# Editing a nanobody against CathTA2_2334

A tyrosine projects from a helix of the UPF0102 protein CathTA2_2334, from Caldalkalibacillus, offering a ring to pack against and a hydroxyl to hydrogen-bond with. That helix and a neighbouring pair of strands form the site studied here. Every structure and binding change below is a computed prediction, not a measurement.

Target sequence: MSEWRKWLGSYGEKLVEKRYCAAGFELVERNFRCRTGEIDLIFKKGECLYFVEVRTKSSAAYGTAEESITLRKKATIQKVSQLFLLQRNMTEMHVQYDVVTVYIDTKQKQAWVRRYPHAF

Starting nanobody: EVQVVESGGGLVQPGGSLRLSCAASGFSLSSGGRGIGWYRQAPGNQHERVAIITHSGSTNYPDSVKGRFTISRDNAKNTGYLQMNSLKSEDTAVYYCATIYEFGGFLFPDYWGQGTQVTVSS

Predicted complex (target, then binder):
Amino acid sequence: MSEWRKWLGSYGEKLVEKRYCAAGFELVERNFRCRTGEIDLIFKKGECLYFVEVRTKSSAAYGTAEESITLRKKATIQKVSQLFLLQRNMTEMHVQYDVVTVYIDTKQKQAWVRRYPHAF
Amino acid sequence: EVQVVESGGGLVQPGGSLRLSCAASGFSLSSGGRGIGWYRQAPGNQHERVAIITHSGSTNYPDSVKGRFTISRDNAKNTGYLQMNSLKSEDTAVYYCATIYEFGGFLFPDYWGQGTQVTVSS
């Protein structure tokens, strides 16, 4: 993966973390990994855990059909989140899966965010 | 609950002037860590950024409006302004105010108003 794509991913995750925390969400975990996959960000608010997939793209990709998350990726996130819940003894928490896409325009040094709550 | 509300749009002749206002609530322009940006959208086009004033007071304009538009803010009224002079027909658009969050060297317009129509026509 190019250094630019690594930077974009890290920037996007940090931006989304800041936005959720500013909205009153508590960060629980970053980049939770297990053998079957990973979850980018995990937040808590009230009695709900939010499992957040962060996607970072150039602004040229804004509004394209390729914005959807694959069924395989959905299944992976759901499986990894179940392991997280078991590991942390949180299996009785309400869960929500969000997708957040960050669009970057490097020429104008500008970013946009689209949040898809309850994405699956 | 950060909110912004635009006002001041209307019909104006070419060469005329308008001043748009962006009333902010839910954060303080003097201490809230956000700037103000103005964007415009004509039918069938994407949003175009026309003015930014950052939290630190730095301003930026695209060439299409540089020298004609001036962004400012009044911290006591918690309000941003866009002074638009020498208006042209191509300035016709819905104008949106947005808060500007700065992060990692990028400007992030995160809370948007509903827009105010500016029409430049004889």

Numbering runs sequentially along each chain, without an antibody scheme. The nanobody starts out engaging mainly through its CDR3 loop, while its framework residues Tyr39 and Arg49 hydrogen-bond to target Gln110. All edits are to the binder, and each design is compared with the parent sequence, the best one so far.

## Design 1

Can I order Phe103Ile + Phe106Met without worrying about losing binding?

Result: No, predicted binding drops. Binder Phe103 lies against target Tyr11, Lys14, Leu15 and Lys18, while binder Phe106 sits among target Trp7, Tyr11, Ile104, Thr106, Lys109 and Gln110. The variant cannot be placed reliably, perhaps because losing both rings removes too much packing.

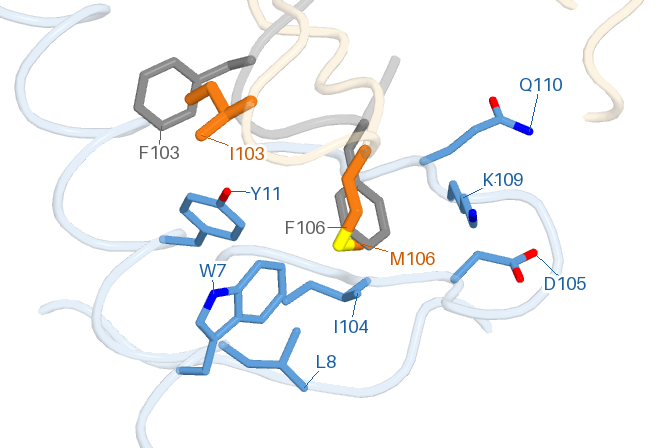
Phe106Met + Phe103Ile near target Trp7, Tyr11 and Ile104, with old side chains gray, new ones orange and target residues blue. Here and below, any dashes link polar atoms that lie close in one sampled model; a bond that most other predictions lack is treated as absent in the text.

## Design 2

True or false: Tyr101Asn + Phe103Tyr + Leu107Asn would cost the binder some binding.

Result: True, binding is predicted to weaken. In the parent sequence, Tyr101 touches target Leu15, Phe103 covers the helix, and Leu107 pairs its backbone with target Lys109 and Ala111. All three edits add polarity, which may suit this partly greasy surface poorly, but the new arrangement is uncertain.

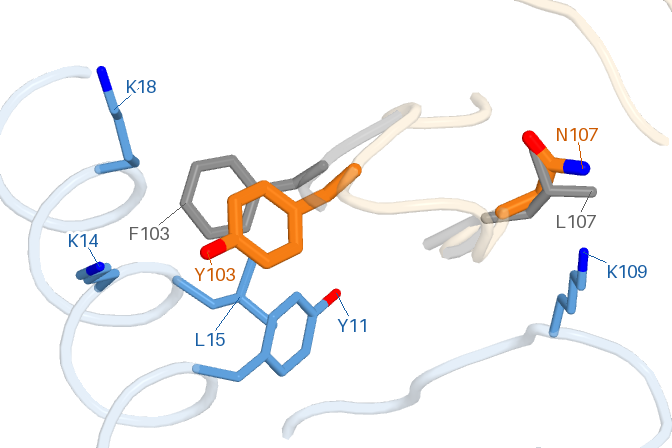
Phe103Tyr + Leu107Asn overlaid on the earlier pose, near target Tyr11, Lys14 and Lys109.

## Design 3

What's the verdict on Phe103Val + Leu107Val + Pro109Leu?

Result: Favourable: predicted binding improves. The pose shifts, and binder Val103 touches target Trp7 and Tyr11, giving up the hydrogen bond to Tyr11. Binder Val107 keeps the backbone pairing. Where binder Pro109 rested on target Trp112, leucine meets target Gln110 and forms a backbone hydrogen bond with target Ala111. Proline lacks a backbone NH, so replacing it plausibly extends the pairing, although no edit is tested alone. This becomes the parent sequence.

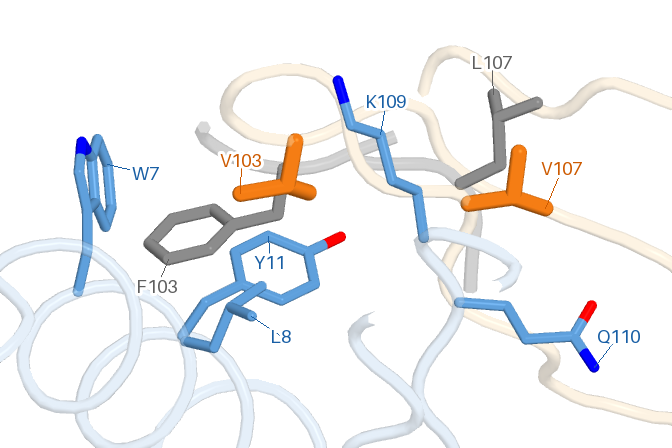
Phe103Val + Leu107Val near target Trp7, Tyr11 and Lys109, with the old binder overlaid on the new pose.

## Design 4

Can I order Gly104Asp + Val107Asn + Leu109Pro without risking binding?

Result: No, predicted binding drops sharply. Binder Gly104 has no lasting contact, but Val107 and Leu109 both pair with the target backbone. No dependable pose emerges. Restoring proline probably removes a hydrogen bond, though the starting nanobody accommodates it, so the other edits may contribute.

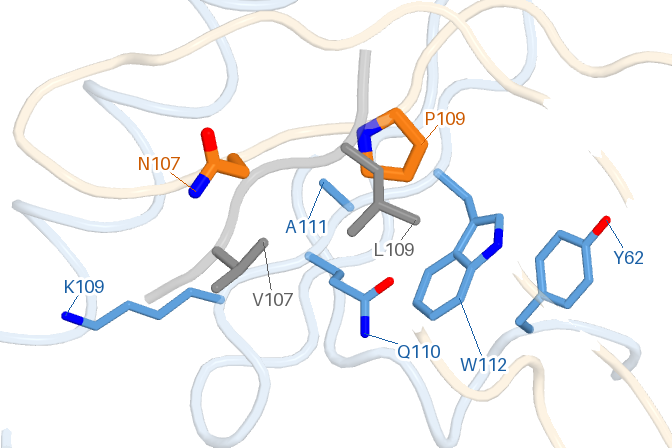
Leu109Pro + Val107Asn near target Lys109, Ala111 and Trp112.

## Design 5

True or false: Tyr101Ala + Phe108Leu + Asp110Arg would cost some binding.

Result: True, and the predicted loss is large. Binder Tyr101 touches target Tyr11, binder Phe108 nestles between helix and strands, and binder Asp110 forms a salt bridge with target Arg19. The variant's position is unresolved, but reduced packing and repulsion between two arginines are plausible causes.

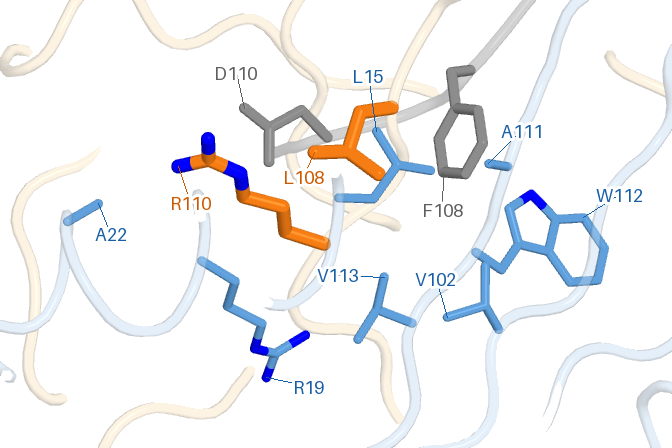
Phe108Leu + Asp110Arg near target Leu15, Arg19 and Val113.

## Design 6

What's the verdict on Gly105Arg + Val107Tyr?

Result: Unfavourable, with weaker predicted binding. Binder Gly105 only grazes target Lys109, and arginine puts a second positive charge beside it, which probably repels. Binder Tyr107 preserves the backbone pairing. Elsewhere, binder Tyr39 gains contact with target Gln110, but packing on target Tyr11 by binder Tyr101, and on target Tyr62 by binder Trp112, is lost.

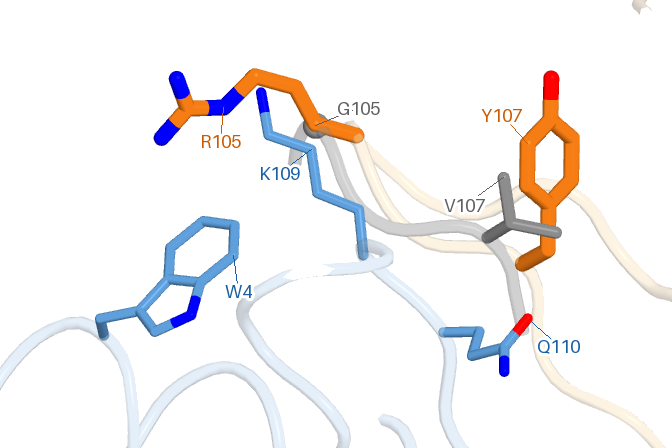
Val107Tyr + Gly105Arg near target Trp4, Lys109 and Gln110.

## Design 7

Can I order Gly104Asp + Phe108Trp + Leu109Pro and expect to keep binding?

Result: No, computed binding falls steeply. Binder Phe108 is already surrounded by target residues including Leu8, Tyr11, Leu15 and Val113, so tryptophan may be too bulky. Proline again threatens the bond to target Ala111. Without a trustworthy pose, the aspartate's role stays unknown.

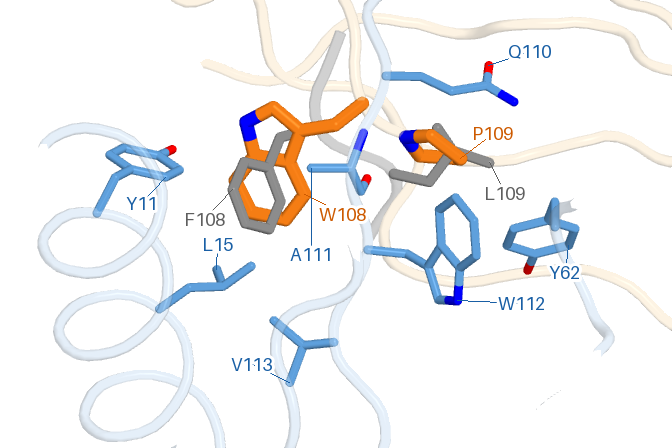
Phe108Trp + Leu109Pro overlaid on the earlier pose, near target Leu15, Ala111 and Trp112.

## Design 8

True or false: Tyr101Asp + Phe106Leu would weaken binding.

Result: True, predicted binding is far weaker. Binder Tyr101 leans on target Tyr11, and binder Phe106 reaches from target Trp4 and Leu8 to Ile104. Trading these rings for a charge and a smaller side chain may strip away hydrophobic contact, though no clear pose shows it.

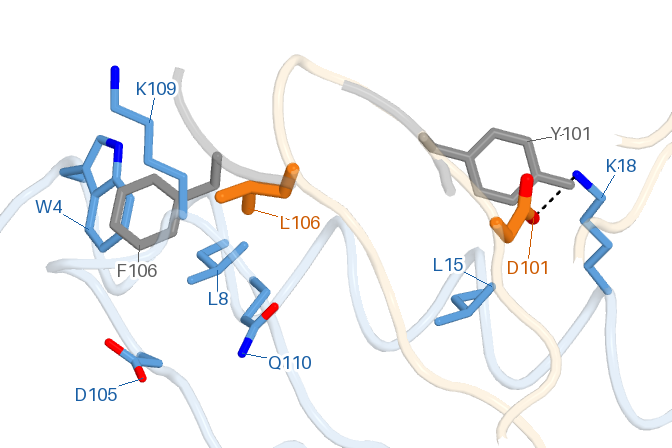
Phe106Leu + Tyr101Asp near target Trp4, Leu8 and Leu15.

## Design 9

What's the verdict on Val103Ile + Val107His + Phe108Glu?

Result: Unfavourable, with much weaker predicted binding. The complex is uncertain, leaving the fate of binder Val103's helix packing and Val107's backbone pairing unknown. The likeliest problem is glutamate, whose charge would be costly to bury beside target Leu15 and Val113.

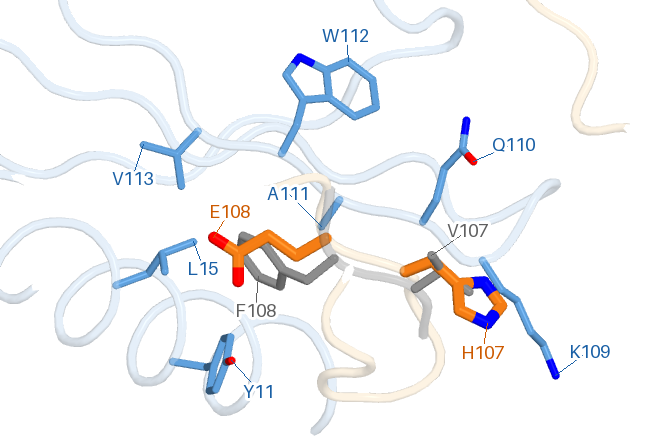
Phe108Glu + Val107His overlaid on the earlier pose, near target Leu15, Lys109 and Val113.

## Design 10

Can I order Phe108Leu + Asp110Asn without worrying about binding?

Result: No, a large drop is predicted. Leucine offers the target's groove less surface, and neutral asparagine cannot keep the salt bridge to target Arg19. Either could matter, and the variant has no reliable placement to tell them apart.

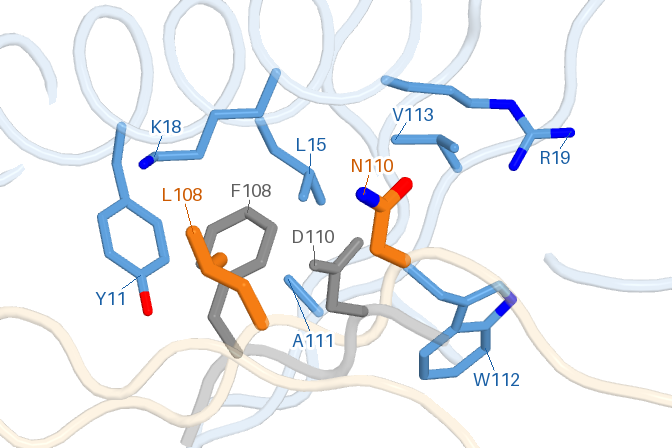
Phe108Leu + Asp110Asn near target Tyr11, Leu15 and Arg19.

## Design 11

True or false: Tyr101Trp + Val103Ile + Phe106Lys would cost some binding.

Result: True, the modelled loss is severe. Binder Tyr101 and Val103 both touch target Tyr11, so enlarging them may cause crowding. Lysine would bring a positive charge where phenylalanine meets target Ile104 and Lys109. These remain inferences, since no convincing complex forms.

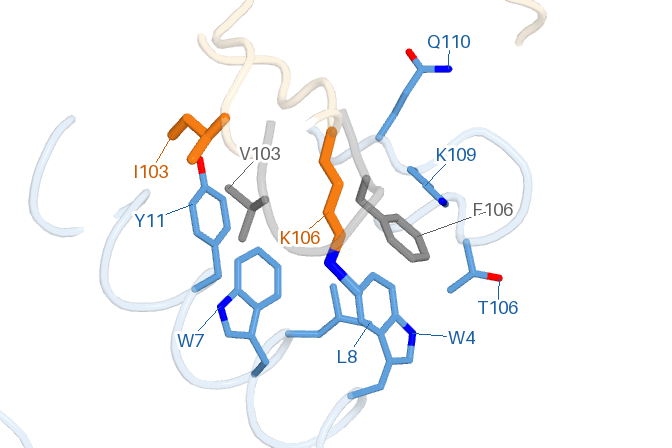
Phe106Lys + Val103Ile near target Trp7, Tyr11 and Lys109.

## Design 12

What's the verdict on Phe106Tyr + Phe108Arg + Asp110Glu?

Result: Unfavourable, with far weaker binding expected. Glutamate keeps the charge facing target Arg19, but the other edits add a hydroxyl near target Ile104 and a charge in the groove by target Leu15. Burying arginine seems especially costly, although the pose is undetermined.

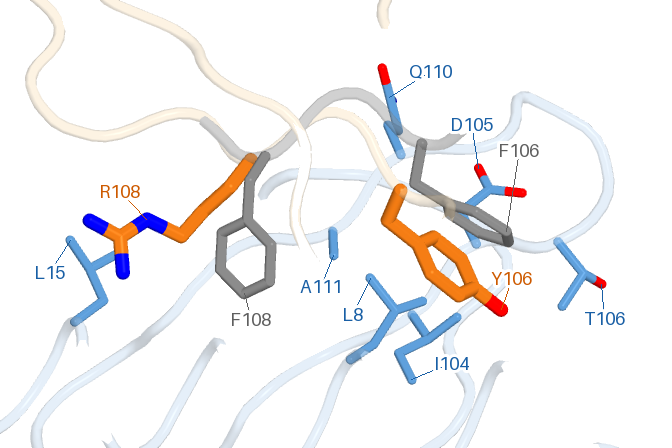
Phe106Tyr + Phe108Arg overlaid on the earlier pose, near target Leu8, Leu15 and Ile104.

## Design 13

Can I order Phe106Leu + Leu109Ile + Asp110Thr without sacrificing binding?

Result: No, predicted binding falls a long way. The edits remove the ring beside target Ile104 and the charge paired with target Arg19, and reshape the side chain touching target Gln110. The first two look more disruptive, but the new contacts cannot be established.

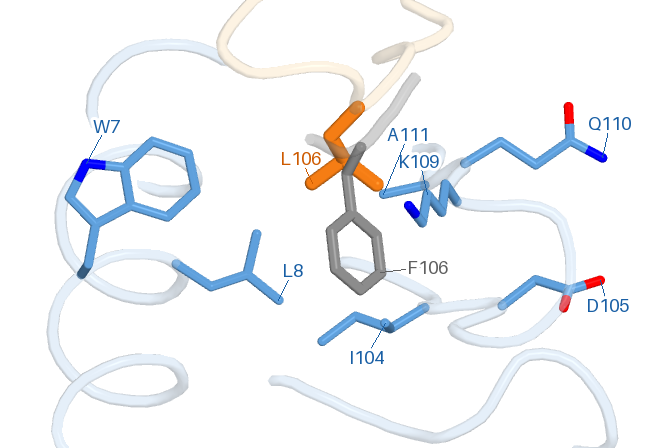
Phe106Leu near target Trp7, Leu8 and Ile104.

## Design 14

True or false: Gly104Glu + Phe106Trp would cost some binding.

Result: False; it gains predicted binding. Binder Glu104 reaches target Trp7, where glycine made no lasting contact. Binder Trp106 keeps phenylalanine's partners and also adds target Trp7. This extra packing may outweigh binder Tyr101 leaving target Tyr11. Both edits join the parent sequence.

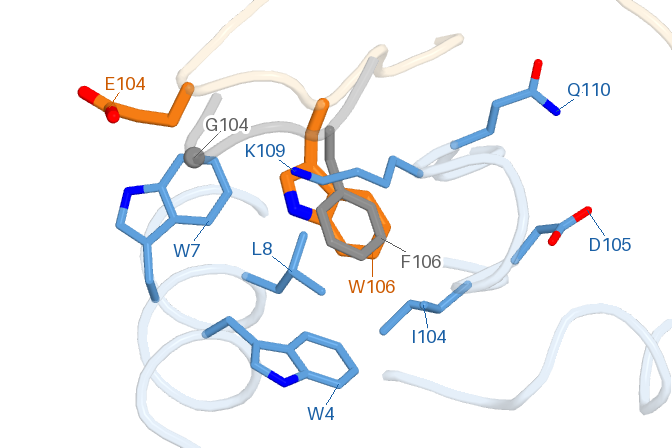
Phe106Trp + Gly104Glu near target Trp4, Trp7 and Ile104.

## Design 15

What's the verdict on Val103Phe + Trp106Phe + Phe108Val?

Result: Favourable: predicted binding improves greatly. Binder Phe103 again covers target Tyr11, Lys14, Leu15 and Lys18, with its backbone hydrogen-bonded to Tyr11. Binder Phe106 trades target Trp4 and Leu8 for Tyr11, and binder Val108 keeps only target Leu15. Binder Glu104 moves from target Trp7 to Tyr11 and gains a salt bridge with target Lys14, while binder Tyr101 moves from target Leu15 to Lys18. The smaller Val108 may let the loop settle differently along the helix, but its effect is not isolated. All three edits are kept.

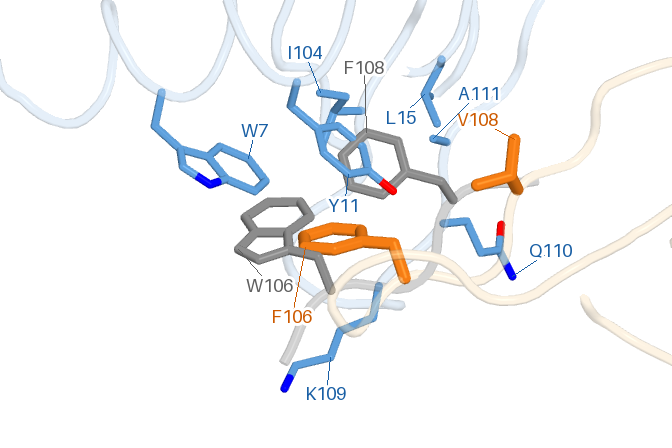
Trp106Phe + Phe108Val near target Trp7, Tyr11 and Leu15.

## What the target wants

Design 15 is the best overall, with far better predicted binding than the start. Its net edits are Gly104Glu + Leu107Val + Phe108Val + Pro109Leu.

Final sequence: EVQVVESGGGLVQPGGSLRLSCAASGFSLSSGGRGIGWYRQAPGNQHERVAIITHSGSTNYPDSVKGRFTISRDNAKNTGYLQMNSLKSEDTAVYYCATIYEFEGFVVLDYWGQGTQVTVSS

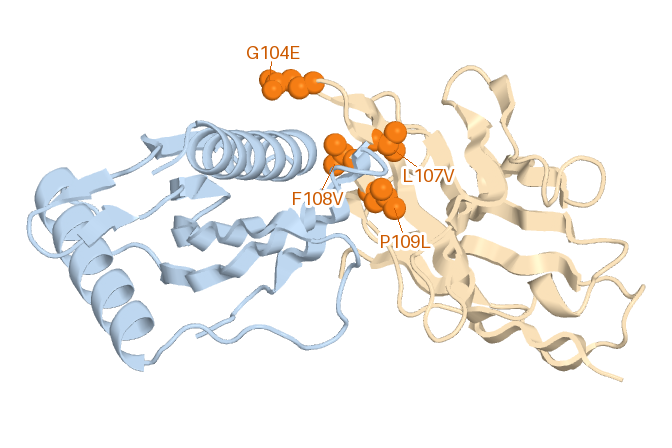
The final complex, with the target pale blue, the binder pale orange and side chains that differ from the start as orange spheres.

The predictions favour a CDR3 that covers the target helix while pairing with the adjacent strand. Phenylalanines at binder positions 103 and 106 both contact target Tyr11, although Val103 and Trp106 also appear in improved designs. Binder Glu104 complements target Lys14, and binder Tyr101 rests on target Lys18. Binder position 108 suits a hydrophobic residue against target Leu15, with valine sufficient in the final loop.

Along the strand, the predictions favour binder Val107 and Leu109, whose backbones together bond to target Lys109, Ala111 and Val113. Binder Asp110 is worth keeping near target Arg19: every design replacing it fares far worse, although its final contact is through the backbone. The framework adds packing on target Tyr62, Trp112 and Arg114.

The predictions argue against positive charge at binder positions 105, 106 and 110, charge or extra bulk at 108, and proline at 109. Because every design combines edits, these preferences are inferred from combinations and may depend on the rest of the loop.